The target is a DUF86 domain-containing protein, or possibly one domain of it, from unclassified Candidatus Micrarchaeota. The site is a mostly helical surface where hydrophobic side chains lie among charged ones.

Target sequence: MKLDSPLFRLKHILERIEMIDLFMDCVSKKEFMENREKQEAVLRCFEIIGEAVNQLSKEFTKKHARVDWSNSVGLRIRAAHLYYSIDWNIVWDSYKNALPQFKQQIEKIIAEEENKT

The starting design is a 93-residue minibinder: MTFREFFEKYSGDPRFRRYRLIFKVVLVAVERNGDERLEEAFVDRSEAIIEAPDDEEAERRYRELQDELEEIGFFRVFSDEEAAEIFREARRL

Here is the predicted structure of the unmutated complex.
């Protein structure tokens, strides 16, 4: 598999989502808001996700236009951190309320792309 | 016992299935690291999760393992690329 292929990038995105899920499993909002180290680790995962989404070709994102790539959770957090102080409530809400749907969308696209072979 | 022996011994246990992702990640991480004392500690912690008297205690012990894995292994020792490789390998187990 080519390192720069869209499928390879999607699998890396999924790996980062699963890292977030593992280290946030059974973690309450209170615990997240009180743990700077976990906050920064989760933020880093979101930023890596956003960079990977940003590197997807226009052809690929157009092919899968049902996903709102430009407003995906990773890109939103990456942009917010670049220009603003991070609001950890936004990171928590992204994990809790946006990431699960994004994960399902990524899994579906990976399955579709692998079925074409 | 090695972590691979733990992993194989308990693979059919319902509680092992609940927490199988962390056990897969620990297995790959300890085999990449090679520190026998760290591996033994993770075996002891992981067996304690399986052997917990109820699900609430199992979850508490799981949270201890989760915190130790995070502190020792993931964001301090392994590069972002190595961490991704460990998760990729763990998915294939």
């Amino acid at each position: 598999m080519k390192l720069d292929s869209p499928l390879f990038r999607l699998k890396h995105i999924l790996e980062r989502i699963e890292m977030i899920d593992l280290f946030m499993d059974c973690v309450s909002k209170k615990e997240f808001m009180e743990n700077r180290e976990k906050q920064e680790a989760v933020l880093r995962c979101f930023e890596i996700i956003g960079e990977a989404v940003n590197q997807l070709s226009k052809e690929f994102t157009k092919k899968h236009a049902r996903v709102d790539w430009s407003n995906s959770v990773g890109l939103r957090i990456r942009a917010a951190h670049l220009y603003y102080s991070i609001d950890w409530n936004i990171v928590w809400d992204s994990y809790k309320n946006a990431l699960p749907q994004f994960k399902q969308q990524i899994e579906k696209i990976i399955a579709e792309e692998e079925n074409k072979t | 016992m090695t972590f691979r022996e733990f992993f194989e011994k308990y693979s059919g246990d319902p509680r092992f299935r609940r927490y199988r992702l962390i056990f897969k990640v620990v297995l790959v991480a300890v085999e990449r690291n090679g520190d026998e004392r760290l591996e033994e500690a993770f075996v002891d912690r992981s067996e304690a999760i399986i052997e917990a008297p109820d699900d609430e205690e199992a979850e508490r012990r799981y949270r201890e393992l989760q915190d130790e894995l995070e502190e020792i292994g993931f964001f301090r020792v392994f590069s972002d690329e190595e961490a991704a490789e460990i998760f990729r390998e763990a998915r294939r187990l």

Every structure and binding outcome here comes from computation, not experiment. Each mutant is made from, and compared with, the baseline, the best design so far. Mutated residues always belong to the binder.

The first mutant has tyrosine in place of Arg63 and leucine in place of Arg88. Arg63 touches the target's Cys26 and Val27 and forms a salt bridge with Glu31, while Arg88 rests against its Glu15. The calculation strongly disfavors the pair and finds no reliable binding mode. Removing positive charges beside target glutamates may be the cost.

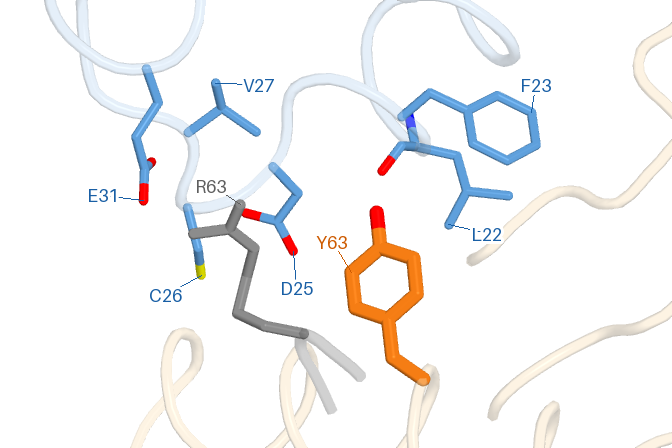
Tyrosine in place of Arg63, overlaid near target Cys26 and Glu31, with old side chains gray, new ones orange and target residues blue. Here and below, any dashes link polar atoms that lie close in one sampled model; the text follows the consensus of the predictions, so the two can differ.

Next come leucine in place of Arg18, methionine in place of Glu70 and arginine in place of Phe87. The originals, respectively, pair with target Asp25, pair with Lys38, and cover Met19 and Leu22. This is expected to be a much weaker binder, with uncertain placement. Lost salt bridges and a charge on hydrophobic surface are both plausible causes.

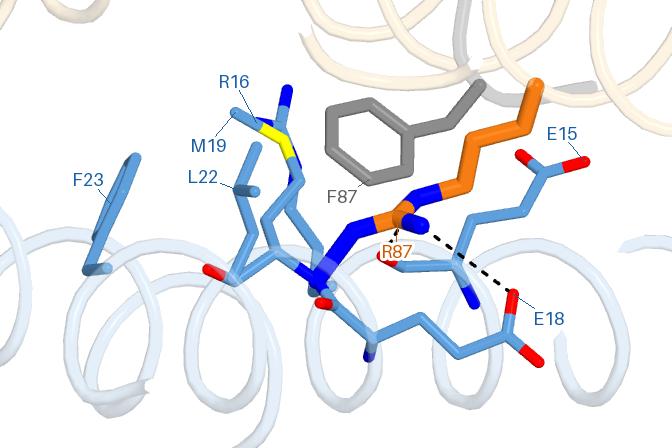
Arginine in place of Phe87, near target Met19 and Leu22.

Now consider tyrosine in place of Phe75, valine in place of Asp80 and histidine in place of Ala84. Phe75 lies on target Phe23 and Ala41, Asp80 makes a backbone hydrogen bond to Arg16, and Ala84 grazes Glu15 and Arg16. The mutant is heavily disfavored by the calculation. Without a dependable model of the complex, the cause stays open.

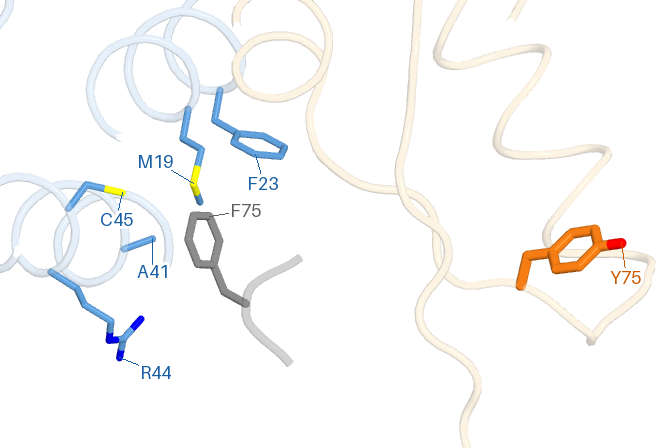
Tyrosine in place of Phe75, overlaid near target Phe23 and Ala41.

Another mutant carries valine in place of Ala83, which touches target Met19, and glycine in place of Ala84, which sits by Glu15 and Arg16. It is expected to be a stronger binder and becomes the baseline. Val83 keeps the Met19 contact, perhaps filling the space better, though the two mutations cannot be judged separately. Elsewhere, binder Asp67 gains a salt bridge with target Lys38, and binder Val25 leaves target Leu22.

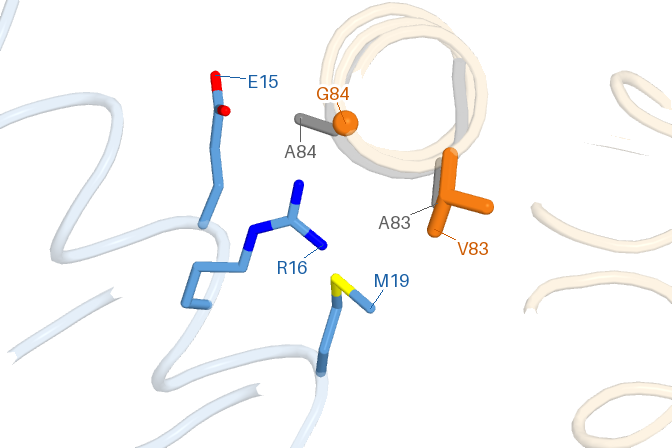
Valine in place of Ala83 and glycine in place of Ala84, near target Glu15, Arg16 and Met19.

Tyrosine in place of Arg63 returns, with glutamine in place of Asp80. Arg63 pairs with target Glu31, and Asp80 now pairs with Arg44. The calculation strongly disfavors the result and cannot place it reliably, possibly because neutral side chains sustain neither salt bridge.

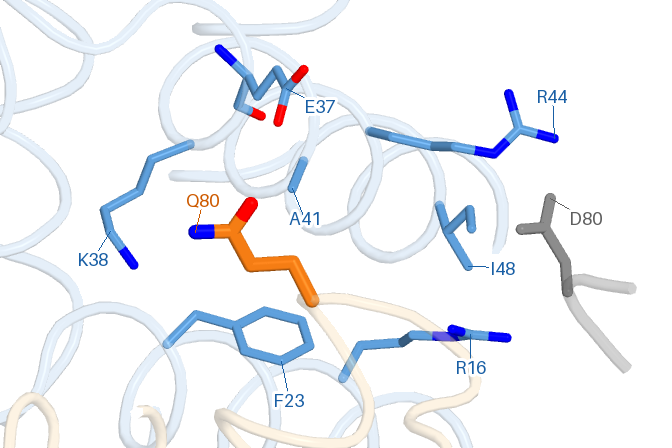
Glutamine in place of Asp80, overlaid near target Arg16 and Arg44.

Take phenylalanine in place of Tyr62, aspartate in place of Glu70 and leucine in place of Arg88. Tyr62 hydrogen-bonds to target Asp25, while Glu70 and Arg88 pair with Lys38 and Glu15. A far weaker binder is expected, and no trustworthy complex emerges. Losing a hydroxyl, shortening an acid and removing a charge could each cost a polar contact.

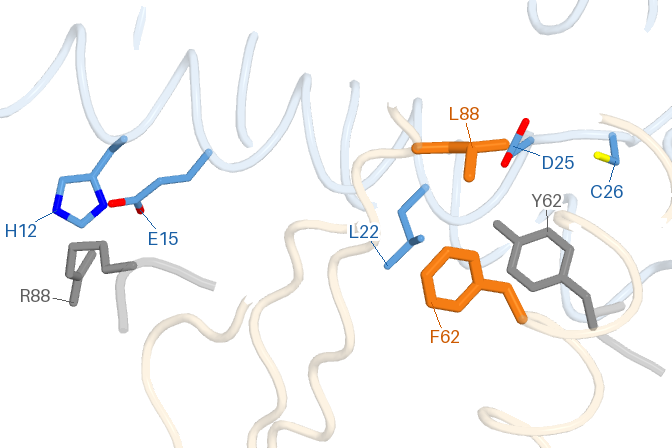
Phenylalanine in place of Tyr62 and leucine in place of Arg88, overlaid near target Asp25 and Glu15.

The next mutant has tyrosine in place of Arg18, phenylalanine in place of Leu21 and leucine in place of Asp80. The old residues meet target Asp25, Leu22 and Arg44, respectively. It is sharply disfavored by the calculation, its position unresolved. Again, two lost salt bridges are likely suspects.

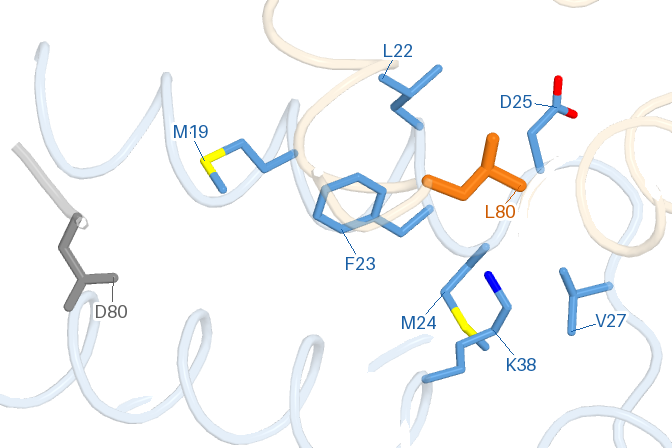
Leucine in place of Asp80, in an overlay that includes target Met19, Leu22 and Phe23.

Isoleucine in place of Leu69, now without a steady target contact, accompanies tyrosine in place of Phe87, which covers target Met19 and Leu22. This is expected to be a much weaker binder, with no convincing orientation. The hydroxyl may suit that hydrophobic patch poorly, or the branched isoleucine may disturb its helix.

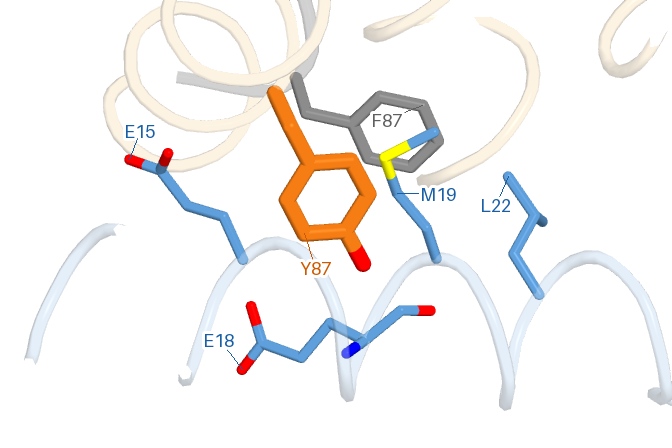
Tyrosine in place of Phe87, near target Met19 and Leu22.

Then come asparagine in place of Leu21, which touches target Leu22, and isoleucine in place of Glu70, which touches Phe23 and pairs with Lys38. The calculation strongly favors this mutant, making it the baseline. Asn21 only brushes Leu22, but Ile70 packs against Phe23, Ala41 and Lys38. Binder Val25 regains target Leu22, and binder Gln66 trades a hydrogen bond to the target's Phe23 backbone for one to Lys38. Better hydrophobic packing is a reasonable inference, although neither mutation is tested alone and methionine at 70 did not rescue its earlier companions.

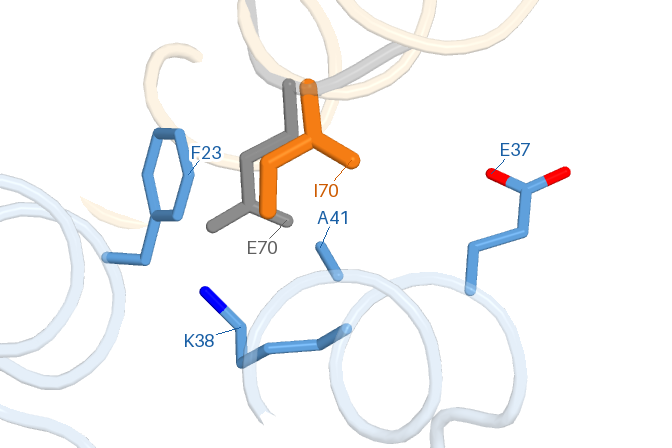
Isoleucine in place of Glu70, near target Phe23, Lys38 and Ala41.

Now try isoleucine in place of Phe74, which touches target Met19, Phe23 and Ala41, and leucine in place of Val83, on Met19. Predicted binding is essentially unchanged, so the baseline stays. Leu83 holds Met19, while Ile74 makes no lasting contact and binder Arg63 and Gln66 each lose an interaction. The contacts do not explain why these losses cost so little.

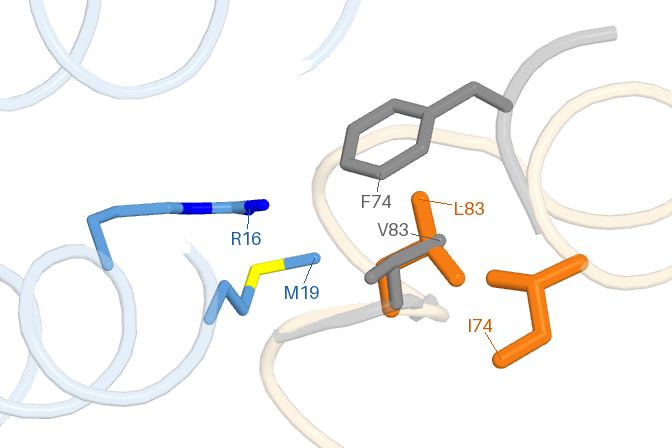
Isoleucine in place of Phe74 and leucine in place of Val83, with target Arg16 and Met19 and the old binder overlaid.

Leucine in place of Arg18 reappears, with tryptophan in place of Tyr62. Both originals bond to target Asp25. The mutant is strongly disfavored by the calculation and cannot be positioned with confidence, perhaps because that aspartate loses both partners.

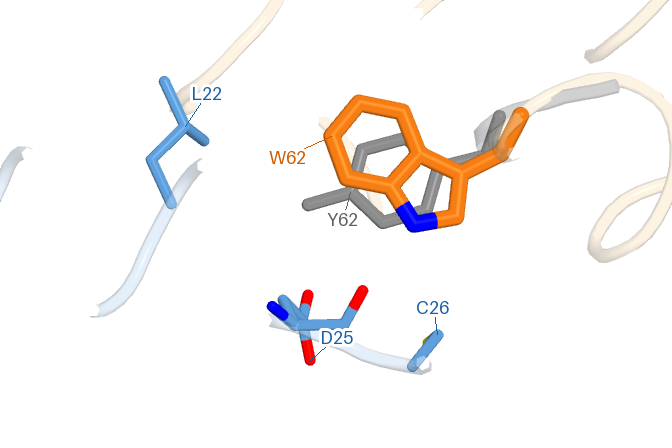
Tryptophan in place of Tyr62, overlaid near target Asp25 and Cys26.

Another combination is histidine in place of Arg18, leucine in place of Phe75 and arginine in place of Gly84. Arg18 pairs with target Asp25, Phe75 currently touches Glu37, and Gly84 grazes Glu15 and Arg16. A far weaker binder is expected, again without a reliable complex. Mostly neutral histidine may substitute poorly for arginine, and Arg84 could repel target Arg16.

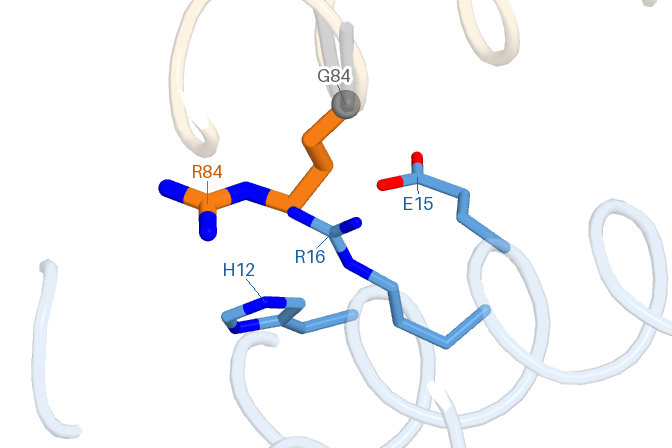
Arginine in place of Gly84, near target Glu15 and Arg16.

Consider aspartate in place of Arg63, the partner of target Glu31, and glutamate in place of Asp67, which bonds to Asn35 and Lys38. The calculation heavily disfavors them and leaves the binding mode uncertain. Reversing the charge beside Glu31 probably turns attraction into repulsion, though the longer acid at 67 may contribute.

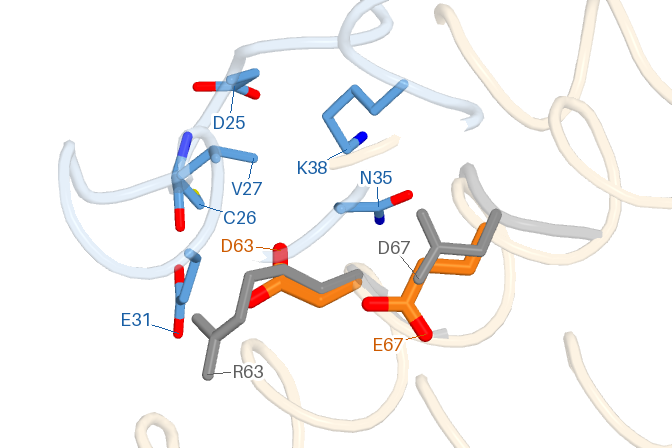
Aspartate in place of Arg63 and glutamate in place of Asp67, overlaid near target Glu31, Asn35 and Lys38.

The next mutant has valine in place of Phe7, lysine in place of Glu59 and serine in place of Glu71. Only Glu59 steadily touches the target, at Cys26. It is expected to be a stronger binder, and all three mutations enter the baseline. Lys59 still meets Cys26, Ser71 skims target Glu37, and Val7 has no steady contact. These contacts explain little, but less negative charge may suit the site's acidic residues.

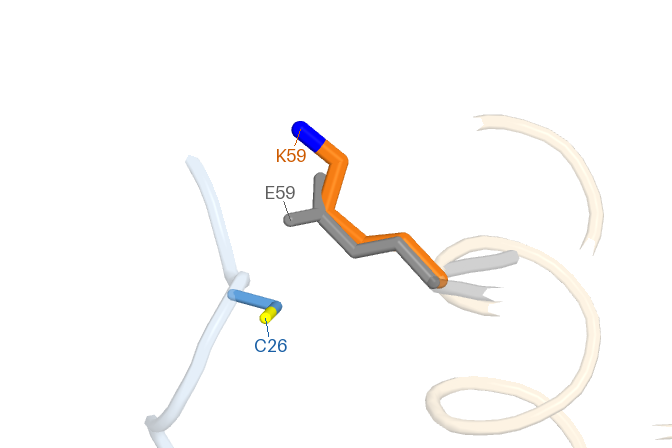
Lysine in place of Glu59, near target Cys26.

Next are aspartate in place of Gly84, beside target Glu15 and Arg16, and isoleucine in place of Arg91, which pairs with Glu18. The calculation disfavors this mutant. Asp84 forms a salt bridge with Arg16, but Ile91 scarcely reaches Glu18, and binder Asp80 loses target Ile48. The new bridge apparently fails to repay the losses.

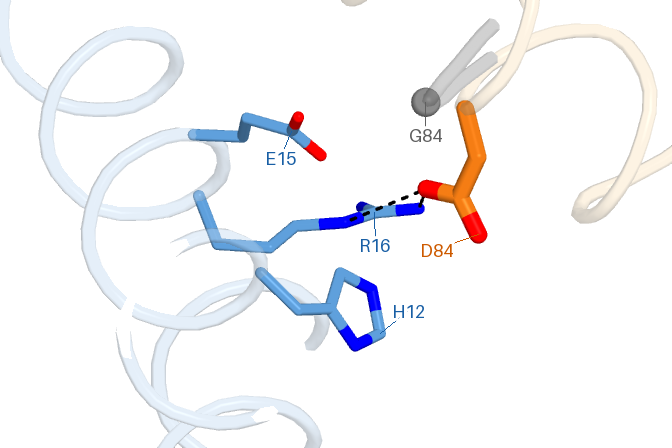
Aspartate in place of Gly84, near target Glu15 and Arg16.

Now take tryptophan in place of Arg63, methionine in place of Phe87 and lysine in place of Arg91. The originals meet target Cys26, Val27 and Glu31; Met19 and Leu22; and Glu18, respectively. A weaker binder is expected. Trp63 keeps a hydrogen bond to the Cys26 backbone but loses Val27 and the Glu31 salt bridge. Met87 touches Glu18 and Met19 but misses Leu22, while Lys91 preserves its salt bridge. The losses at 63 and 87 seem the likelier causes.

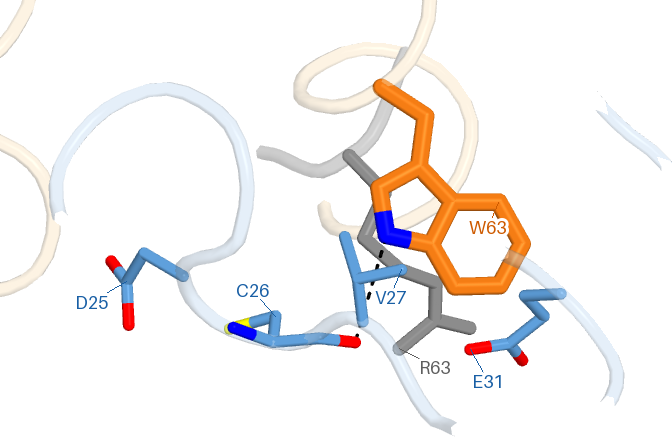
Tryptophan in place of Arg63, near target Cys26, Val27 and Glu31.

The best design overall carries Val7, Asn21, Lys59, Ile70, Ser71, Val83 and Gly84. It has a confidently modelled interface and is expected to be a much stronger binder than the starting design.

Final sequence: MTFREFVEKYSGDPRFRRYRNIFKVVLVAVERNGDERLEEAFVDRSEAIIEAPDDEEAKRRYRELQDELISIGFFRVFSDEEVGEIFREARRL

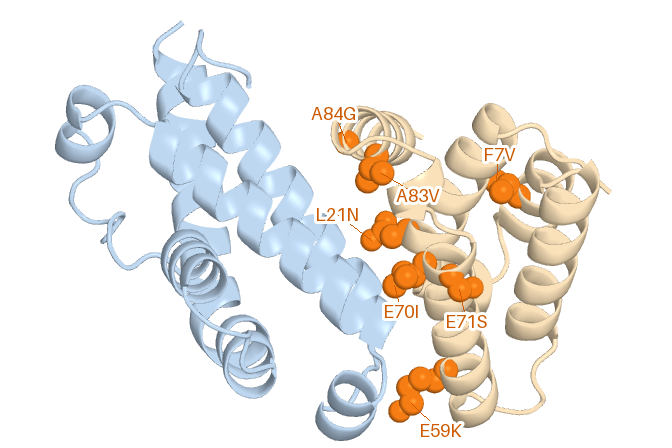
The final complex, with the target pale blue, the binder pale orange and mutated side chains as orange spheres.

For this target, the predictions favor a hydrophobic center. Binder Ile70 and Phe75 cover target Phe23 and Ala41, Val83 and Phe87 cover Met19, and Ile22, Val25 and Phe87 meet Leu22. Position 74 appears more forgiving, and the favored designs keep position 84 small.

Around that center, they favor matched polar partners: binder Arg18 and Tyr62 for target Asp25, Arg63 for Glu31, Gln66 and Asp67 for Lys38, Asp80 for Arg44, Arg88 for Glu15, and a positive side chain at 91 for Glu18. They argue against removing or reversing these charges, losing the Tyr62 hydroxyl, or replacing Phe87. Because every mutant combines mutations, these preferences are inferences from patterns and do not isolate any one residue's effect.